The target is an HNH nuclease domain-containing protein from Caudoviricetes, possibly a single domain of it.

Target sequence: MRQKKLIKFEMRGDCMVCVSHAHNKDGYLRLLNRSGSGPRMKMYHRITYEATHGTIPEGYEVDHTCRNRACQNVKHLQLLTVAEHKAKTNKERSDDTRVAALDYKQETGCSVQHLAEKFNVKLSRAKCWERYWAKQPNS

Starting binder, a nanobody numbered sequentially along its chain: QVQLQESGGGLVQAGGSLRLSCAVSGIPARLATMYWYRQAPGKQRELVAIIEPDGQTAYADSAKGRFTISRDNTKNTVYLQMDNLKPEDTAVYYCNAYIRLRNYWGQGTQVTVSS

Predicted starting complex, target first:
């Protein structure tokens, strides 16, 4: 029997993360599909979901509620429709960008115009960020 | 009717060992993701160890190297072997099964580690 690299997991917080194998550029763990059918490589979090909950219905994707794409803790996995999953991902990206922009503005004191250029967004979007930040307590 | 029953808790001196058992009825334990949690007085319940249906395991940093989760499919029982116990391991330990989007909890077993 050829020597195979053993898969190993560690917890990071409550997340179960592979530490023995590389993740793809999007943060997902892919491993060789040994079922003899389907694609050569499978997303490990889908395998984990199916082992515990059964077949994933058509039109659904497995989403990480913890936002850690490498996590294999089945309590952190949920089904979303393709549309729901895309909407959630877009909102998370937008929220992350807004948080980074606030940090940059606080450090530099830059104008909203410079902020829009720095983060490659329309000026109207950057102005929306200022309105959002103004809703914080005692600003 | 799924039931989980923990046993094996008790009082032990620091440096000692205990093995907790979780007897599972109503489902094959090998089909669930099985967890051990613990809760010390005044603290939030924390995840200690995971074993998935494929046998893969993971441990909290506080447990790594000292605790081992395992499953005996012939007895339909999940274990937590706890070695080199410390006073900070004192807590109620809970077995949890997660299968088909449902959580099943045991009643907990007390572990007390004296200095």
């Amino acid at each position: 029997m050829r020597q195979k690299k053993l898969i190993k997991f560690e917890m990071r917080g409550d997340c179960m993360v592979c530490v023995s194998h590389a993740h793809n550029k999007d943060g997902y763990l892919r491993l060789l599909n040994r079922s003899g059918s389907g694609p050569r490589m499978k997303m490990y979090h889908r395998i984990t979901y199916e082992a515990t909950h059964g077949t994933i219905p058509e039109g659904y994707e497995v989403d990480h509620t913890c936002r850690n794409r490498a996590c294999q803790n089945v309590k952190h996995l949920q089904l979303l429709t393709v549309a729901e999953h895309k909407a959630k991902t877009n909102k998370e990206r937008s929220d992350d960008t807004r948080v980074a922009a606030l940090d940059y503005k606080q450090e530099t004191g830059c104008s909203v115009q410079h902020l829009a250029e720095k983060f490659n967004v329309k000026l109207s979007r950057a102005k929306c960020w200022e309105r959002y930040w103004a809703k914080q307590p005692n600003s | 009717q799924v039931q989980l029953q923990e046993s094996g808790g008790g009082l032990v001196q620091a440096g000692g060992s205990l093995r907790l058992s979780c007897a599972v009825s109503g489902i094959p334990a090998r089909l669930a993701t099985m967890y051990w949690y613990r809760q010390a007085p005044g603290k939030q319940r924390e995840l200690v160890a995971i074993i998935e249906p494929d046998g893969q395991t993971a441990y909290a940093d506080s447990a790594k190297g000292r605790f081992t989760i395992s499953r005996d499919n012939t007895k339909n029982t999940v274990y937590l072997q706890m070695d080199n116990l410390k006073p900070e391991d004192t807590a109620v330990y809970y077995c949890n099964a997660y299968i088909r989007l449902r959580n099943y909890w045991g009643q907990g077993t007390q572990v007390t580690v004296s200095s």

All structures and binding effects described here come from computation rather than measurement.

## Trial 1: Y35→V/E52→Y

Modelled with the target, Y35→V/E52→Y is seemingly a much weaker binder than the starting design, the initial baseline. Binder Y35, in CDR1, originally hydrogen-bonds to N73 and packs against N73 and K75 in a target loop, while CDR2 residue E52 rests on target M16. The variant has no reliable placement. Valine lacks tyrosine's reach and hydroxyl, and a ring at 52 may crowd M16.

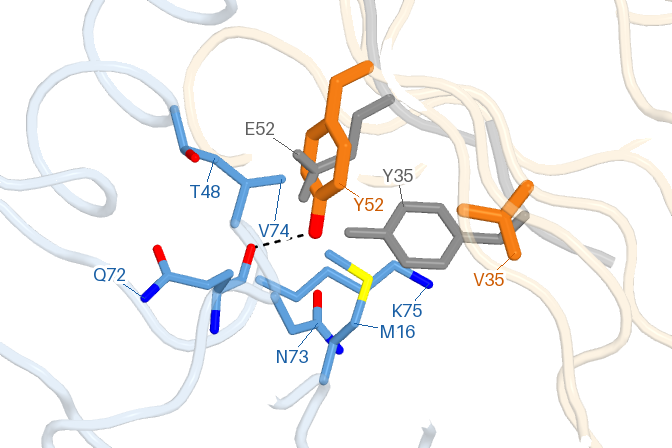
E52→Y and Y35→V near target M16, N73 and K75, with old side chains gray, new ones orange and target residues blue. Dashes in these pictures mark polar contacts in a single prediction; the discussion ignores those that don't recur across predictions.

## Trial 2: Y35→A/I50→L/T57→V

With Y35→A/I50→L/T57→V, binding is expected to fall far below the baseline. In CDR2, binder I50 normally lies against the target's strand residues M11 and M16, which leucine's different branching may fit less well; binder T57 only grazes target F9 and M16. Alanine also removes the ring at 35. No dependable complex emerges to separate these effects.

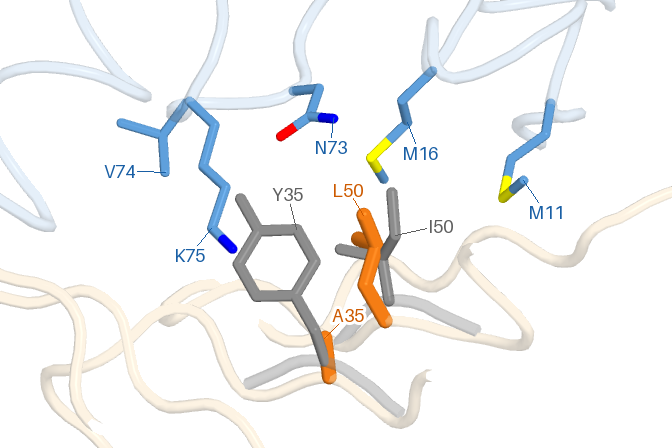
I50→L and Y35→A, overlaid on the baseline pose, near target M11, M16 and N73.

## Trial 3: L31→Y/T33→I/Y35→W

The predicted interaction suffers heavily under L31→Y/T33→I/Y35→W. Binder L31 is marginal to the baseline interface, whereas binder T33 hydrogen-bonds to target T52 and contacts target V74. All these CDR1 changes add bulk, and tryptophan cannot reproduce tyrosine's hydroxyl. Crowding is plausible, though the variant's position is too uncertain to show it.

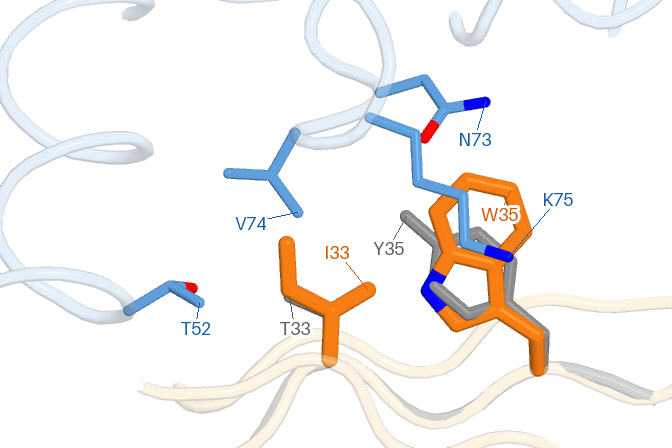
Y35→W and T33→I, overlaid on the baseline pose, near target T52, N73 and V74.

## Trial 4: I50→L/Y98→I

The I50→L/Y98→I variant is a far weaker binder in the model, with no trustworthy pose. Binder Y98, in CDR3, ordinarily spans the target's helix residue H53 and loop residues V74 and K75. Isoleucine is hydrophobic but lacks that broad, flat face. The recurring leucine at 50 is also suspect.

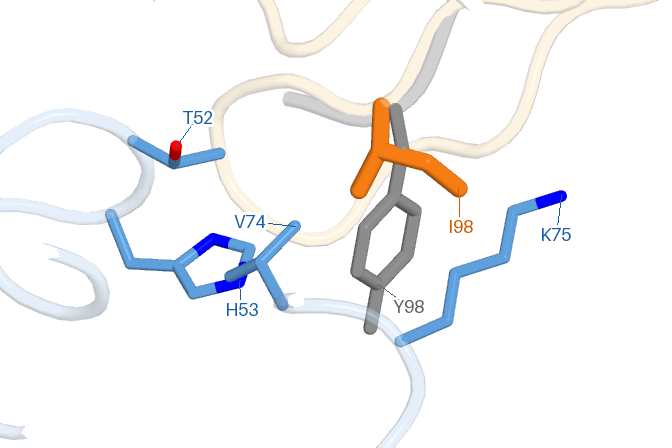
Y98→I, overlaid on the baseline pose, near target H53, V74 and K75.

## Trial 5: A58→Y/L101→R

Once A58→Y/L101→R is introduced, expected binding drops sharply. Binder A58, in CDR2, sits against target F9, E10 and M16, probably with little room for a ring. In CDR3, L101 packs on target H53 and forms a backbone hydrogen bond with it; arginine brings charge to that contact. The variant cannot be placed with confidence.

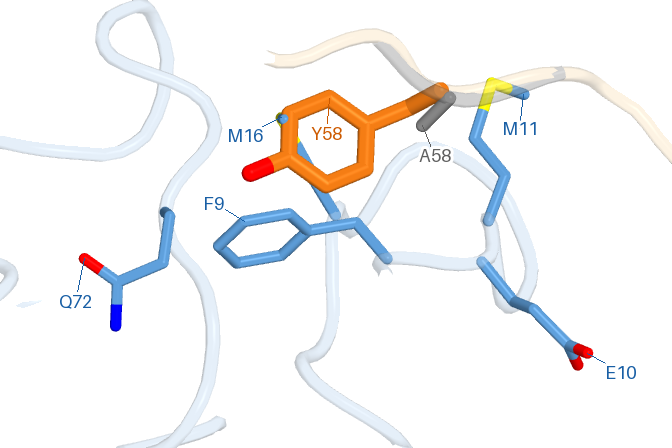
A58→Y, overlaid on the baseline pose, near target F9, E10 and M16.

## Trial 6: E52→T/L101→Y

The computed interaction benefits from E52→T/L101→Y, and this variant becomes the baseline. Binder T52 keeps the contact with target M16 without placing a charge beside that nonpolar side chain. Binder Y101 still packs against target H53 and, although the backbone hydrogen bond disappears, now packs against and hydrogen-bonds to target Y49. Binder P53 loses its packing on target A51. Tyrosine's longer reach along the helix plausibly helps, but neither change is tested alone.

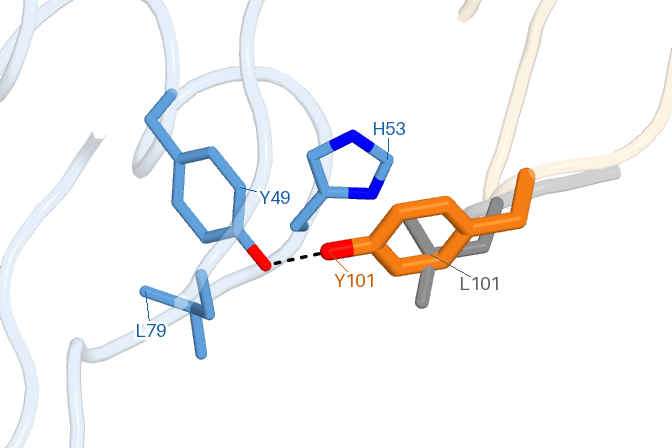
L101→Y beside target Y49, H53 and L79.

## Trial 7: Y35→D/Q56→L

In the modelled complex, Y35→D/Q56→L appears much weaker than the new baseline, and its orientation is unresolved. Aspartate at 35 could in principle attract target K75, but it is short and gives up the ring packing. Binder Q56, in CDR2, rests on target F9; leucine could preserve such packing but has no polar tip.

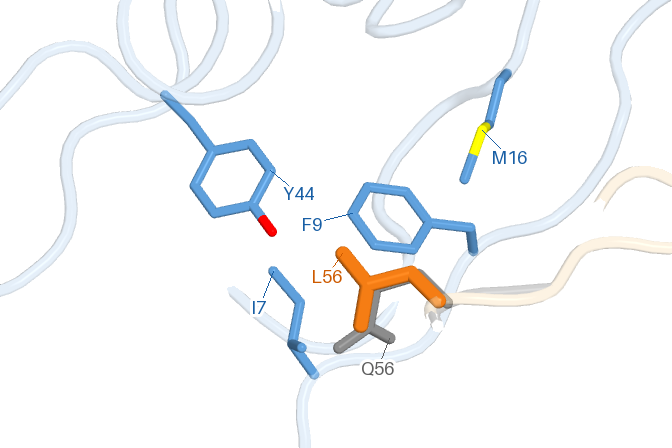
Q56→L near target I7, F9, M16 and Y44.

## Trial 8: A58→N/Y101→L

Binding is expected to decrease steeply with A58→N/Y101→L, which yields no credible pose. Reverting binder position 101 removes the ring and hydroxyl that engage target Y49. Because the starting design accommodates leucine there, suspicion falls more on asparagine at 58, which pushes a larger, polar group toward target F9 and M16.

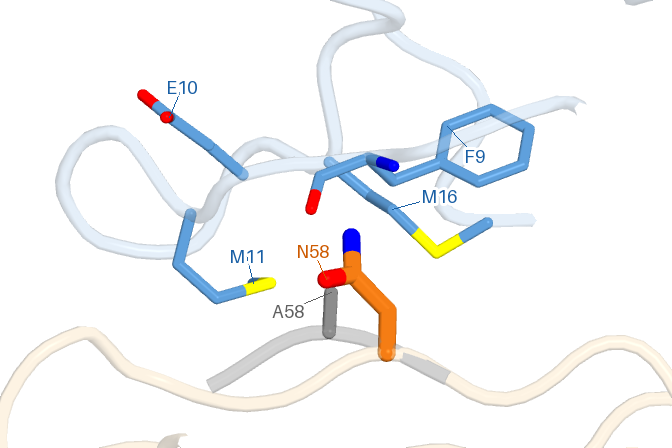
A58→N near target F9, E10, M11 and M16.

## Trial 9: Q56→T/N96→H/N103→E

The predicted interaction suffers greatly with Q56→T/N96→H/N103→E. In the baseline, CDR3 residues N96 and N103 hydrogen-bond to target K75. Binder H96 retains that bond, and E103 forms a salt bridge instead. Binder T56 adds target M16 to its F9 contact, and binder A58 gains target M11, while binder Y35 loses its packing on target N73. These mostly favorable-looking contacts do not explain so large a decline.

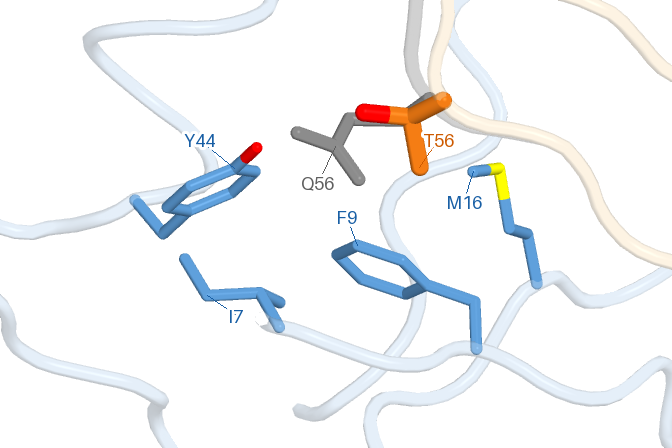
Q56→T near target I7, F9, M16 and Y44.

## Trial 10: T52→V/Q56→L/Y98→N

Modelling makes T52→V/Q56→L/Y98→N a far weaker binder, without a settled position on the target. Valine roughly preserves the shape of binder T52 against target M16, and leucine again replaces the amide beside target F9. Asparagine at 98 seems the most disruptive change, since a small polar side chain is unlikely to cover target H53, V74 and K75.

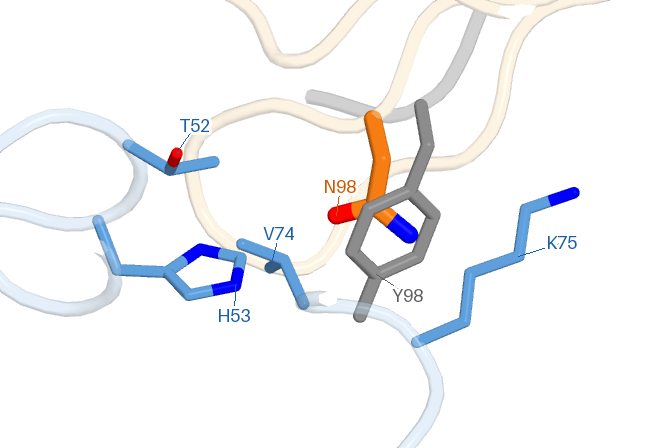
Y98→N near target T52, H53, V74 and K75.

## Trial 11: Y98→F/R100→Y

With Y98→F/R100→Y, binding is expected to stay about level with the baseline, which is retained. Binder F98 keeps tyrosine's packing against target H53, V74 and K75, suggesting that the ring matters more than the hydroxyl. Binder R100 only brushes target T52 and H53 in this baseline; Y100 makes a backbone hydrogen bond to H53, with no evident net gain.

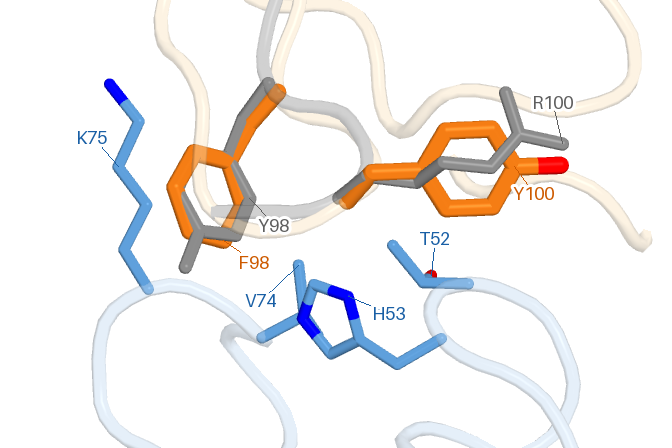
Y98→F and R100→Y beside target T52, H53, V74 and K75.

## Trial 12: A58→T/Y98→D

The computed interaction deteriorates severely under A58→T/Y98→D, and no reliable arrangement is found. Threonine adds a branch where binder A58 meets the target's strands. Aspartate at 98 trades aromatic packing for a charge, which may be costly beside nonpolar target V74 despite the nearby K75.

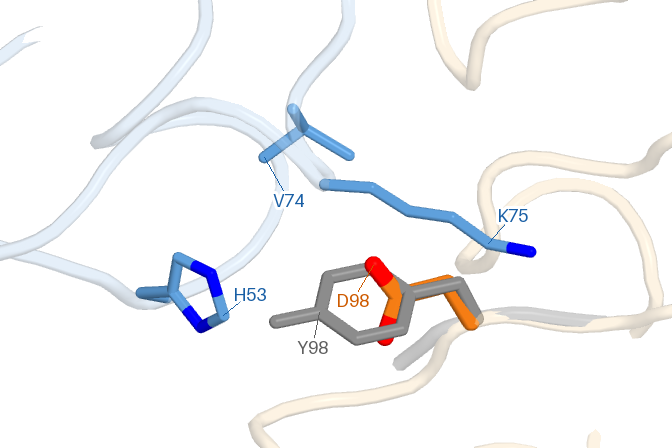
Y98→D, overlaid on the baseline pose, near target H53, V74 and K75.

## Trial 13: T33→D/I50→N/T57→V

The T33→D/I50→N/T57→V variant is predicted to bind much more weakly. In this baseline, binder T33 simply packs on target V74, I50 covers target M11 and M16, and T57 is peripheral. Aspartate and asparagine would put strongly polar groups against hydrophobic surfaces, a likely reason that the model finds no convincing fit.

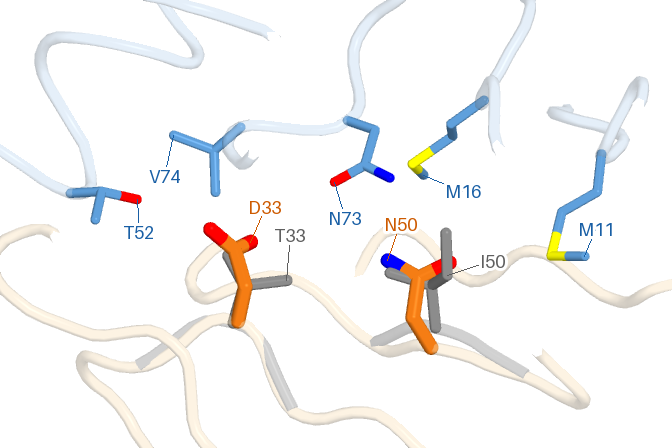
I50→N and T33→D, overlaid on the baseline pose, near target M11, M16 and V74.

## Trial 14: Y35→W/Y59→I/Y98→D

Expected binding falls substantially with Y35→W/Y59→I/Y98→D, and the variant's placement is uncertain. Both binder tyrosines that pack against target K75 are replaced, one by a bulkier ring and the other by a short acid. Binder Y59, in CDR2, has only a glancing contact with target M11, so its replacement probably matters less directly.

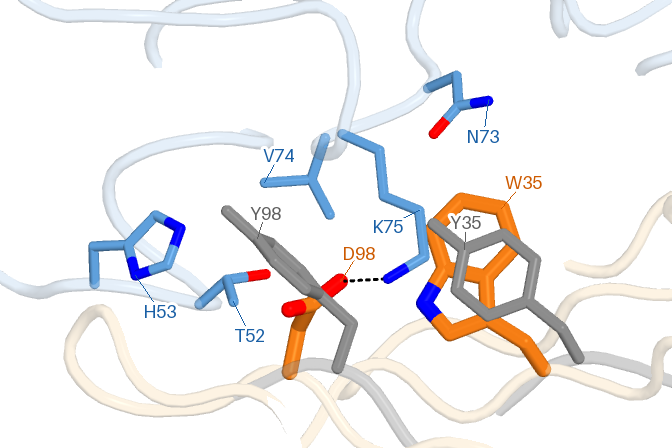
Y98→D and Y35→W near target H53, N73, V74 and K75.

## Trial 15: Y35→H/Y59→W/I99→Y

The modelled interaction suffers badly from Y35→H/Y59→W/I99→Y, leaving no well-defined complex. Histidine can hydrogen-bond but is shorter than binder Y35 and may not reach target N73. Binder Y59 and CDR3 residue I99 only skim target M11 and T52, respectively, although larger rings there could disturb the binder's loops.

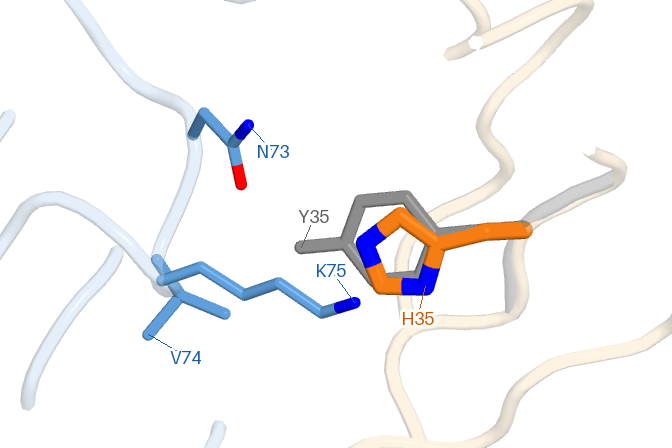
Y35→H, overlaid on the baseline pose, near target N73, V74 and K75.

## Trial 16: Q56→V/A58→W/Y101→S

Modelled with the target, Q56→V/A58→W/Y101→S seems a far weaker binder and lacks a dependable pose. Valine shortens the side chain on target F9, tryptophan fills the apparently tight space at binder position 58, and serine removes the ring against target Y49 and H53. Both ends of the interface are probably compromised.

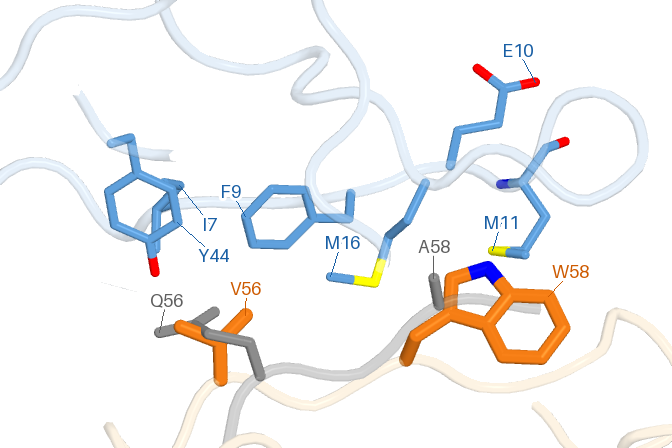
A58→W and Q56→V near target F9, E10, M16 and Y44.

## Trial 17: Y35→F/Y59→D/Y98→H

With Y35→F/Y59→D/Y98→H, binding is expected to decline greatly, and the pose is again unreliable. Phenylalanine keeps the ring at binder position 35 but cannot hydrogen-bond to target N73. Histidine offers target V74 a smaller, more polar ring than Y98, and D59 introduces charge near target M11. Even aromatic replacements may therefore be insufficient, though their individual effects remain unknown.

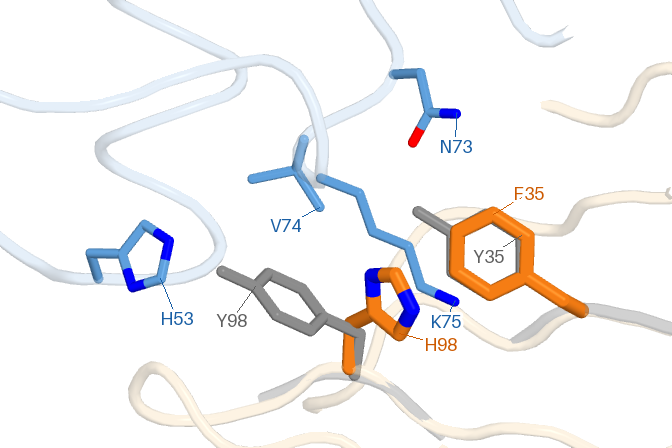
Y98→H and Y35→F, overlaid on the baseline pose, near target H53, N73, V74 and K75.

## Trial 18: T33→V/P53→V/Q56→N

The predicted interaction benefits from T33→V/P53→V/Q56→N, and all these changes are kept. Binder V33 preserves the contact with target V74 using a fully nonpolar side chain of threonine's shape. In CDR2, V53 packs against the target's helix residue A51, which proline scarcely reaches in the baseline. Binder N56 stays on target F9 and adds a hydrogen bond to target Y44. Each plausibly improves the local fit, but their contributions cannot be separated.

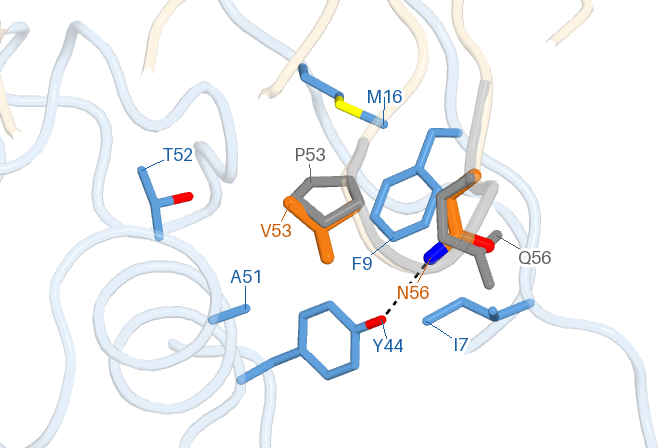
Q56→N and P53→V beside target F9, Y44, A51 and T52.

## The final design and what the target favors

The best design overall combines T33→V/E52→T/P53→V/Q56→N/L101→Y. It is predicted to bind far better than the starting design, with moderate confidence in the modelled interface.

Final sequence: QVQLQESGGGLVQAGGSLRLSCAVSGIPARLAVMYWYRQAPGKQRELVAIITVDGNTAYADSAKGRFTISRDNTKNTVYLQMDNLKPEDTAVYYCNAYIRYRNYWGQGTQVTVSS

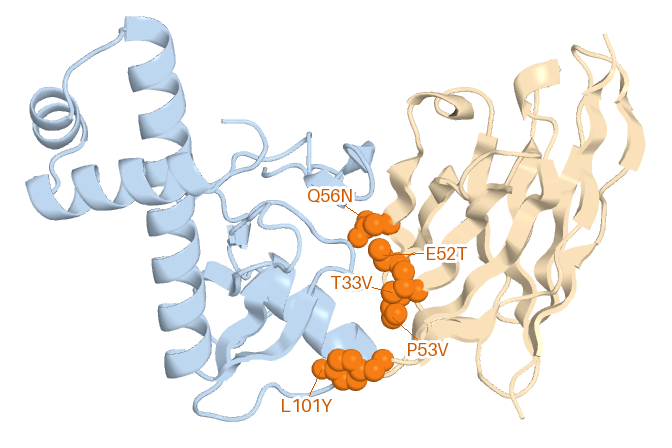
The whole final complex, with the target pale blue, the binder pale orange and side chains that differ from the start as orange spheres.

Because every trial combines changes, preferences at single positions are inferences. At the target's N73–K75 loop, the predictions favor tyrosine at binder position 35, tyrosine or phenylalanine at 98, and valine at 33. Neutral hydrogen-bonding partners surround target K75: binder N96, N103 and framework residue Y37.

Along the target's strands, they favor binder I50 and T52 against the methionines and a small alanine at 58. The binder's framework contributes L47 and A60 against target M11, and a salt bridge from K64 to target E10. At the target's helical surface, they favor valine at binder position 53 against A51, asparagine at 56 reaching Y44, and tyrosine at 101 engaging Y49 and H53.

The predictions argue against replacing binder Y35 or I50, enlarging A58, putting histidine or nonaromatic residues at 98, and setting charges against hydrophobic patches. An added salt bridge to target K75 is no assurance of stronger predicted binding.